# Interface substitutions in a minibinder against a STAS domain protein

The target is a STAS domain protein from Roseimaritima.

Target sequence: MATELSDRVEFSTLGSQLVAKLMDARIVSGRVATQIRERLTTALDRQGSAVRSVRIDLACVEMIGSAGLNELIGFRTRARGQGMTVELTDAQPQVREVLIMTRLDRVFDVPDVFHEEDQTS

Starting binder sequence: SRRRVRRMRIDGFRITVEVDKDGNITVRIRDEDGNEVTARYRFGDDALIAILRFLEAFFYYVFKNDDDEDRYIRIARRILREVARFLYENDDD

In silico complex, binder last:
């Protein structure tokens, strides 16, 4: 039987980028959100200075609440304090909408999107 | 800029969002019994996440015994969508 210590994040490295795939479909409870942040932080701290950026892959995430959003912000703050950028990728439409509604798309580095910010009237 | 107000009704609750001329946001939720909760925020990037947290907390309490454990977050998200649309509808200044 899976326990709460099941791997919530799958990690890989692509050059100087740490890739972190979030495995939970629902990131709504504080416990799940905290466990994800702890996994991300542990992996980040183990990489030393060779890693220059982190990609958080949201493809599996179907629902994210304020607890999840706040923990991602906290992780970004830590990564930025270590000189690393953090981007969010592959968000499903409903999760992408939450990121845009809460304006977190402006906080995380998303190179192609930042040149095309919403400016329609 | 001028004061703006948006009212919505969802699942028997009346939600009111106001933005005053100074950029202060007031969110009110009133149930059918007349009980009301109110939260205030300053207009800015942090406000929508704080509003989402407020909505989640309120509806989690309301629906904590519901068989659909995700109902509270879906309602909170539905309200947040309308709040975000209202806050950014035509507030170019």
């Amino acid at each position: 039987m899976a326990t709460e210590l099941s791997d919530r994040v799958e990690f890989s490295t692509l050059g100087s980028q740490l890739v972190a795939k979030l495995m939970d479909a629902r990131i709504v409870s504080g416990r799940v959100a905290t466990q994800i942040r702890e996994r991300l932080t542990t992996a980040l701290d183990r990489q030393g200075s060779a890693v220059r950026s982190v990609r958080i892959d949201l493809a599996c995430v179907e629902m994210i609440g304020s607890a999840g959003l706040n923990e991602l912000i906290g992780f970004r703050t830590r990564a930025r304090g270590q000189g690393m950028t953090v981007e969010l990728t592959d968000a499903q439409p409903q999760v992408r909408e939450v990121l845009i509604m809460t304006r977190l798309d402006r906080v995380f580095d998303v190179p192609d999107v930042f040149h095309e910010e919403d400016q329609t009237s | 800029s001028r004061r703006r107000v948006r009212r919505m009704r969802i699942d028997g609750f009346r939600i009111t969002v106001e933005v005053d001329k100074d950029g202060n946001i007031t969110v009110r939720i009133r149930d059918e019994d007349g009980n009301e909760v109110t939260a205030r925020y300053r207009f800015g990037d942090d406000a929508l996440i704080a509003i989402l947290r407020f909505l989640e907390a309120f509806f989690y309490y309301v629906f904590k015994n519901d068989d659909d454990e995700d109902r509270y977050i879906r309602i909170a998200r539905r309200i947040l969508r309308e709040v975000a649309r209202f806050l950014y509808e035509n507030d170019d200044d």

All structures and outcomes here are computed predictions, not laboratory measurements.

## The target surface around S66, T102 and R103

The first variant changes the binder from L to S at position 48, E to Y at position 56 and D to F at position 70. Initially, L48 rests on target T102, E56 lies against target G65 and hydrogen-bonds to the backbone and side chain of S66, and D70 forms a salt bridge with target R26. The variant scores far below the starting design. It cannot be placed reliably on the target, so the contacts offer no explanation.

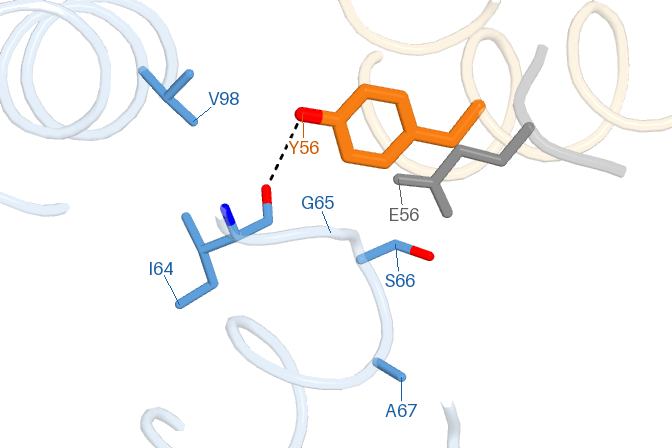
E to Y at position 56 beside target G65 and S66, with the old side chain gray, the new one orange and target residues blue. The close-ups each come from a single predicted structure, whose polar contacts are dashed; some don't hold up in repeat predictions, and the text doesn't count them.

Next come I to S at position 49, E to P at position 56 and E to D at position 69. Binder I49 packs against target T102 and L104, E56 bonds to target S66, and E69 grazes target R26. The combination is a much poorer predicted binder. No dependable pose emerges; proline may both distort the binder's first helix and remove the hydrogen bonds.

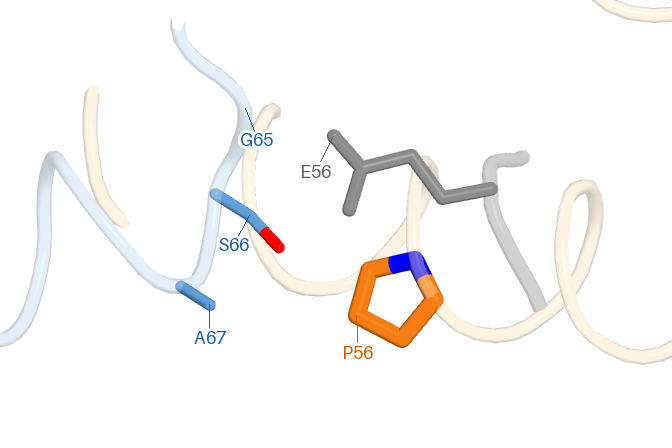
E to P at position 56, overlaid on the earlier pose, with target G65, S66 and A67.

A single substitution, I to Q at position 49, alters the side chain resting on target T102 and L104. It is expected to reduce affinity. Glutamine keeps both contacts and adds a hydrogen bond to the T102 backbone, which suggests that this bond does not repay the loss of a hydrophobic side chain.

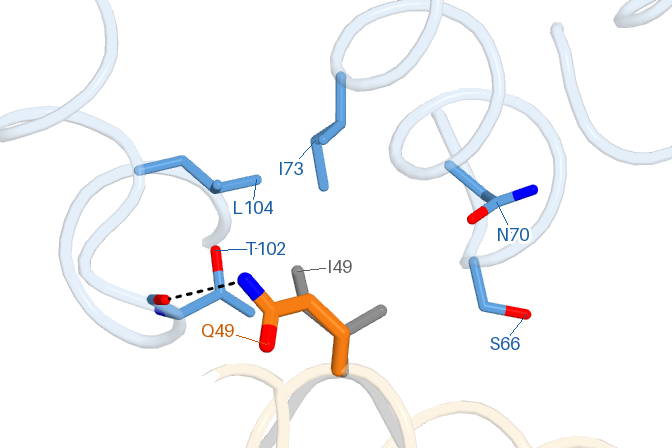
I to Q at position 49, with target T102 and L104.

In the binder's second helix, Y to E at position 88 replaces a ring lying against target R103. This variant comes out ahead in the prediction and becomes the running best. E88 keeps the contact and forms a salt bridge with R103, while binder L80 gains contact with target M101. Charge complementarity is the likely benefit.

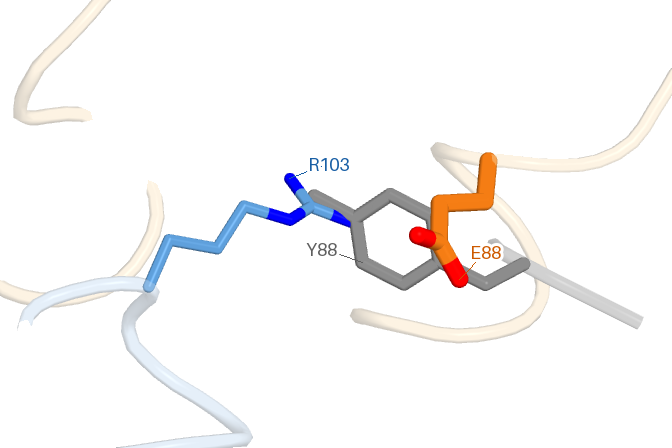
Y to E at position 88, with target R103.

The next variant combines I to Q at position 49, R to Y at position 53 and R to V at position 77. Binder I49 touches target S66, T102 and L104, R53 brushes S66, and R77 lies on target V98. It is expected to be a far weaker binder than the running best. Q49 again bonds to the T102 backbone and the other two positions keep similar contacts, but binder E88 loses its salt bridge. The additional substitutions may compound the cost of glutamine.

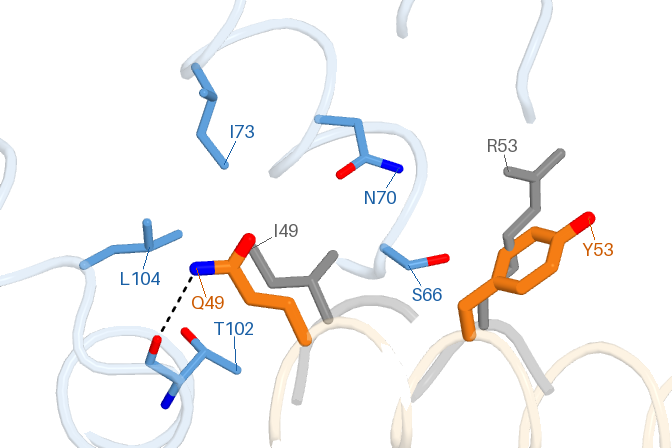
I to Q at position 49 and R to Y at position 53, with target S66, T102 and L104.

Another combination is I to M at position 49, D to F at position 70 and R to N at position 81. Binder I49 sits among target S66, T102 and L104, while D70 and R81 pair with target R26 and E97, respectively. It scores far below the running best. M49 reaches target L69 and N70, F70 lies across target R26, V28 and M63, and N81 retains target M101. Both salt bridges disappear, and the new packing apparently does not compensate.

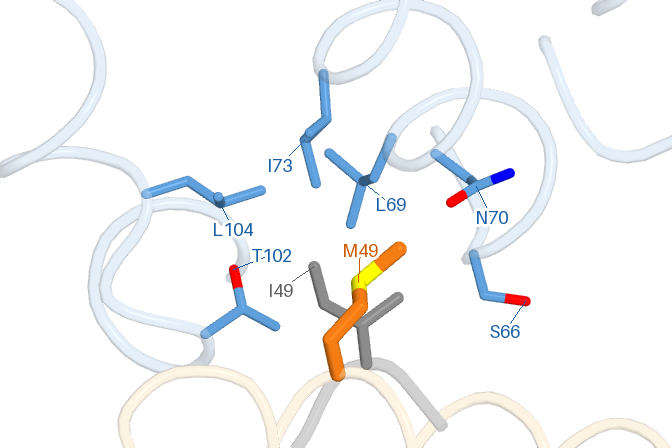
I to M at position 49, with target S66, L69, N70 and T102.

## The target surface around M101, G65 and N70

A to R at position 84 enlarges a binder residue that only skims target M101 and R103. The result is a poorer predicted binder. R84 hydrogen-bonds to the backbone of target I100 and M101, but it brings a positive charge close to R103, and repulsion may outweigh those bonds.

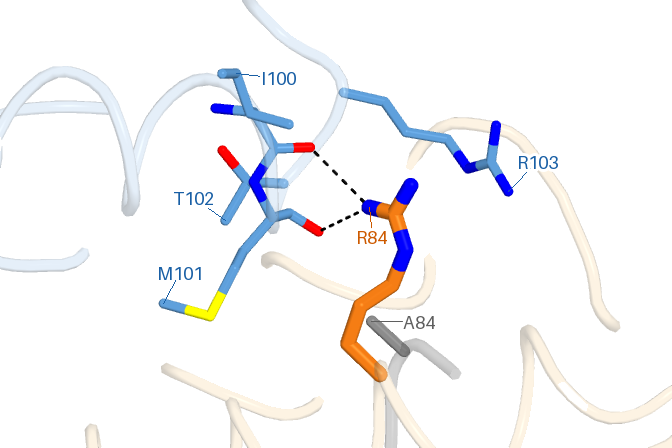
A to R at position 84, with target I100, M101 and R103.

L to F at position 48, L to I at position 52 and R to H at position 81 are tried together. Binder L48 contacts target T102 and R103, L52 contacts target S66, and R81 meets target E97 and M101. The variant comes out far behind in the prediction. F48 keeps the same partners, I52 makes only glancing contact, and H81 retains M101 without the E97 salt bridge. Looser packing and the missing charge pair could both contribute.

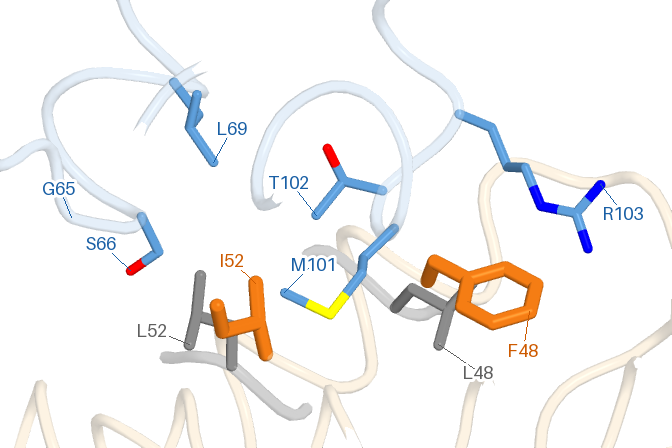
L to F at position 48 and L to I at position 52, with target S66, T102 and R103.

E to R at position 56 reverses the charge of the residue bonded to target S66. This is expected to reduce affinity sharply. The binder no longer has a well-defined placement. S66 lies at the start of a target helix, where exposed backbone amides generally suit a carboxylate, an acceptor role that arginine's side chain cannot fill.

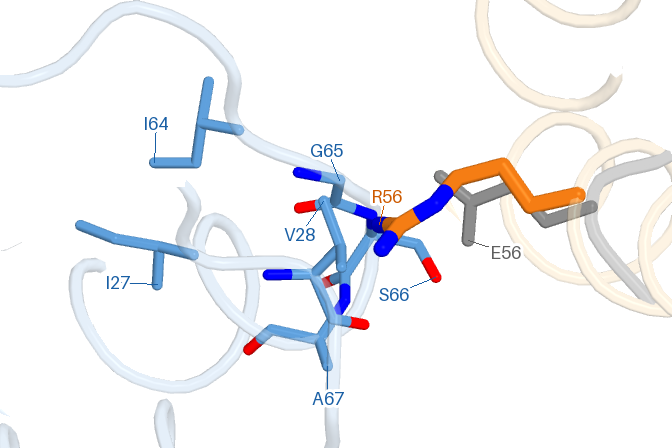
E to R at position 56, overlaid on the earlier pose, with target G65, S66 and A67.

The following variant carries L to V at position 48, E to S at position 56 and R to K at position 81. On the target, leucine touches T102 and R103, glutamate G65 and S66, and arginine E97 and M101. It is a far poorer predicted binder. Its pose is uncertain, though serine may simply be too short to reproduce the glutamate's bonds.

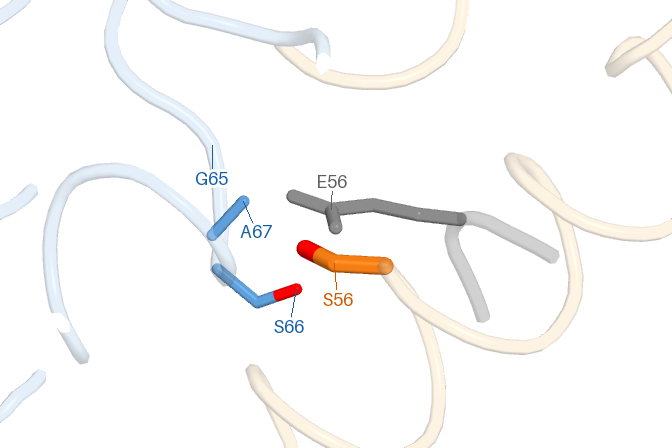
E to S at position 56, with target G65, S66 and A67.

R to T at position 53 and I to V at position 73 shorten two binder side chains, one grazing target S66 and the other resting on target V28 and M63. The pair scores above the running best and is carried forward. T53 hydrogen-bonds to target N70, and V73 keeps both partners. Binder Y72 and R77 gain contacts with target V28 and M101, respectively, although binder I49 leaves target L104. Smaller residues may let the helices settle more favorably, but neither substitution is tested alone.

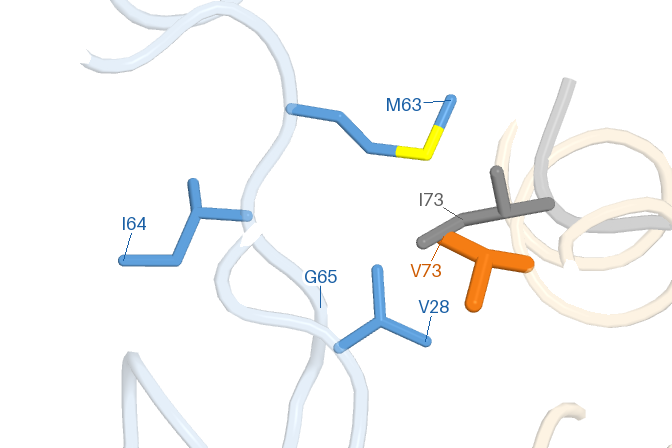
I to V at binder position 73, with target V28 and M63.

Then come D to E at position 45, E to Q at position 56 and R to Y at position 77. Binder D45 lightly touches target T102, R103 and R106, E56 bonds to target S66, and R77 spans target V98 and M101. This variant is expected to be a much weaker binder. Q56 preserves the S66 bonds and Y77 bonds to the backbone of target I64, but binder T53 switches from target N70 to S66. Losing the charge at position 56 is one possible cause.

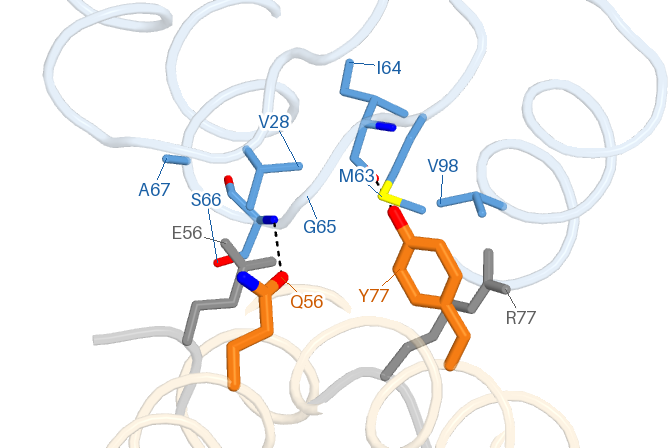
R to Y at position 77 and E to Q at position 56, with target I64, S66 and V98.

A to R at position 84 is tried on the updated running best, where alanine just reaches target M101. It comes out behind in the prediction. Arginine again bonds to the target backbone while approaching R103, consistent with repulsion, even though binder D45 gains a salt bridge to that residue.

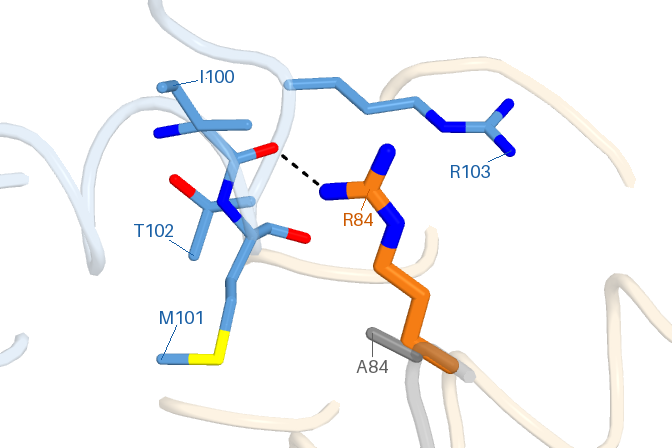
A to R at position 84, with target I100, M101, T102 and R103.

## The target loops at R26 and M63 and the adjoining helices

E to Q at position 69, D to E at position 70 and Y to I at position 72 cluster in the binder's second helix. E69 has no steady partner, D70 meets target R26 and M63, and Y72 lies on target V28. Together they are expected to enhance affinity, and all three enter the running best. Q69 takes over the V28 contact, leaving I72 without a steady one. E70 keeps the salt bridge and also packs against R26, while binder V73 gains target G65. Glutamate's extra reach may help, though its contribution is not isolated.

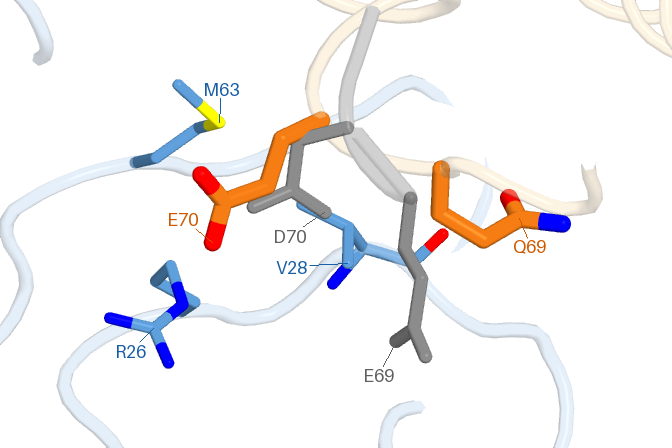
D to E at position 70 and E to Q at position 69, with target R26, V28 and M63.

L to F at position 80 and D to E at position 91 alter a residue touching target M101 and a loop residue with no regular partner. The variant scores about level with the running best and is not retained. F80 adds target T102 and E91 pairs with target R103, but binder I49 loses T102, so the gains and losses may cancel.

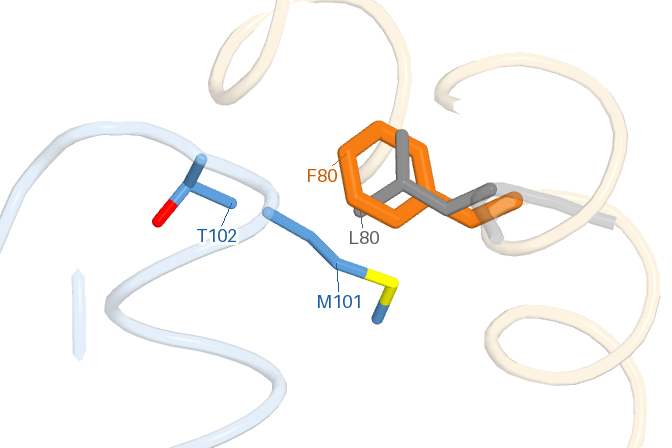
L to F at position 80, with target M101 and T102.

Another variant has L to A at position 52, E to D at position 70 and E to L at position 88. Binder L52 rests on target S66, E70 engages target R26 and M63, and E88 now only brushes target R103. It comes out far behind in the prediction. A52 scarcely reaches S66, D70 keeps its salt bridge but packs less against R26, and L88 offers R103 an uncharged surface. Reduced packing and charge complementarity may share responsibility.

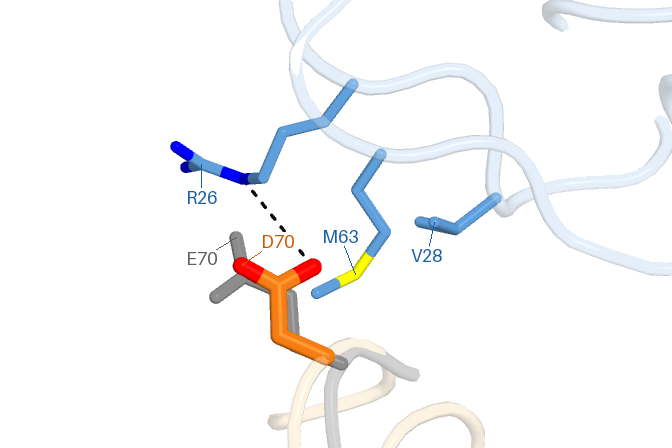
E to D at position 70, with target R26, V28 and M63.

I to T at position 49 accompanies V to Q at position 73. The isoleucine contacts target L69 and T102, and the valine target V28, M63 and G65. A large reduction in affinity is expected. T49 makes only faint contacts, Q73 loses G65, and binder E70 loses its salt bridge with target R26. Polar side chains probably fit these largely nonpolar patches less well.

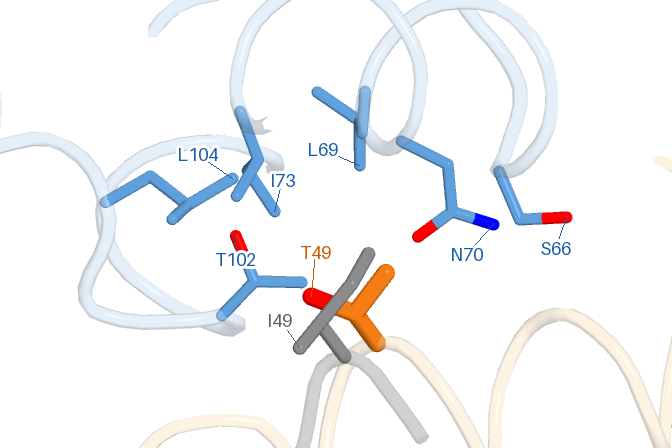
I to T at position 49, with target L69, T102 and L104.

F to I at position 43 and E to K at position 70 replace a loop residue skimming target R103 and the acid paired with target R26. The variant is a much poorer predicted binder. I43 has no steady contact, while K70 still touches target M63 but sits close to R26. Turning attraction into repulsion is the likelier cause.

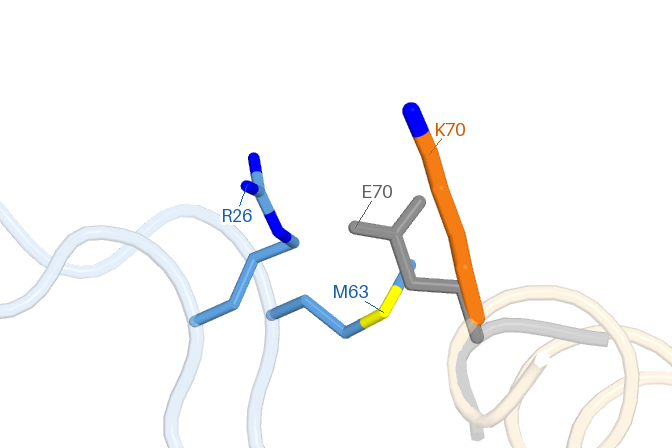
E to K at position 70, with target R26 and M63.

I to V at position 49 and E to D at position 56 each remove one carbon, from residues contacting target L69 and T102, and target G65 and S66, respectively. The pair scores far below the running best. V49 trades L69 for target I73 and L104, and D56 keeps the S66 bonds but loses G65. Side-chain length therefore appears to matter at one or both positions.

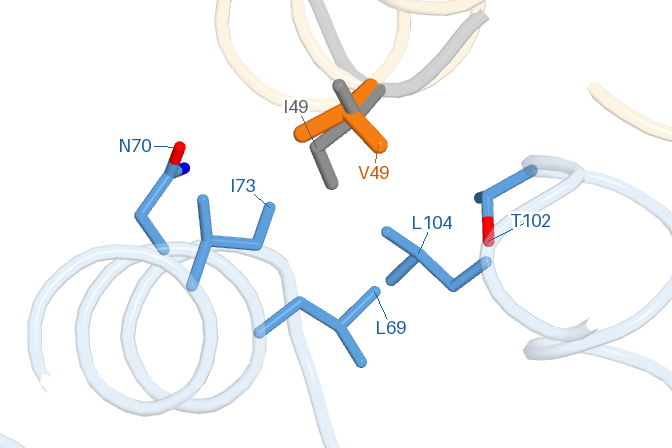
I to V at position 49, with target L69, I73, T102 and L104.

## The interface as a whole

The best design overall carries T53, Q69, E70, I72, V73 and E88. It is expected to be a far stronger binder than the starting design, and its interface is predicted with confidence.

Final binder sequence: SRRRVRRMRIDGFRITVEVDKDGNITVRIRDEDGNEVTARYRFGDDALIAILTFLEAFFYYVFKNDDDQERIVRIARRILREVARFLEENDDD

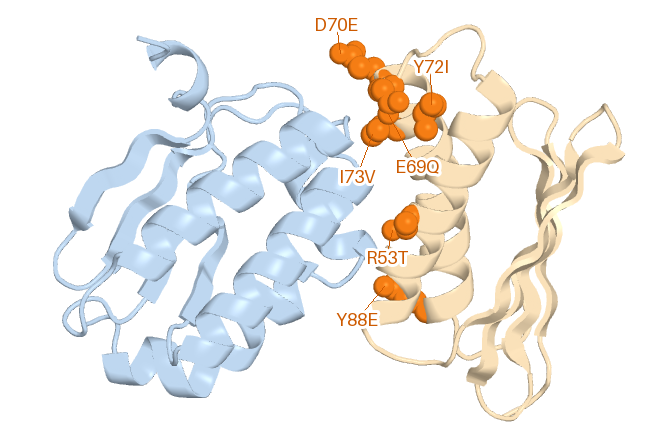
The final complex, with the target pale blue, the binder pale orange and side chains that differ from the start as orange spheres.

On the binder's first helix, the predictions favor glutamate at position 56, bonded to target S66, and hydrophobic isoleucine at position 49, against target L69 and T102. Single substitutions support both preferences. Combined substitutions also point to leucines at positions 48 and 52, and to a small polar residue at position 53 facing target N70.

On the second helix, they favor charges that complement the target: glutamate at position 70 for R26, arginine at position 81 for E97, and glutamate at position 88 near R103, although that last salt bridge does not persist. Binder Q69, V73 and R74 cover the target patch at V28 and M63, while binder L80 rests on target M101.

The predictions disfavor positive charge near target S66, R26 or R103, polar residues at position 49, and combinations that shorten or neutralize binder E56. An added hydrogen bond is not expected to improve binding when it comes with a charge clash or sacrifices a hydrophobic fit.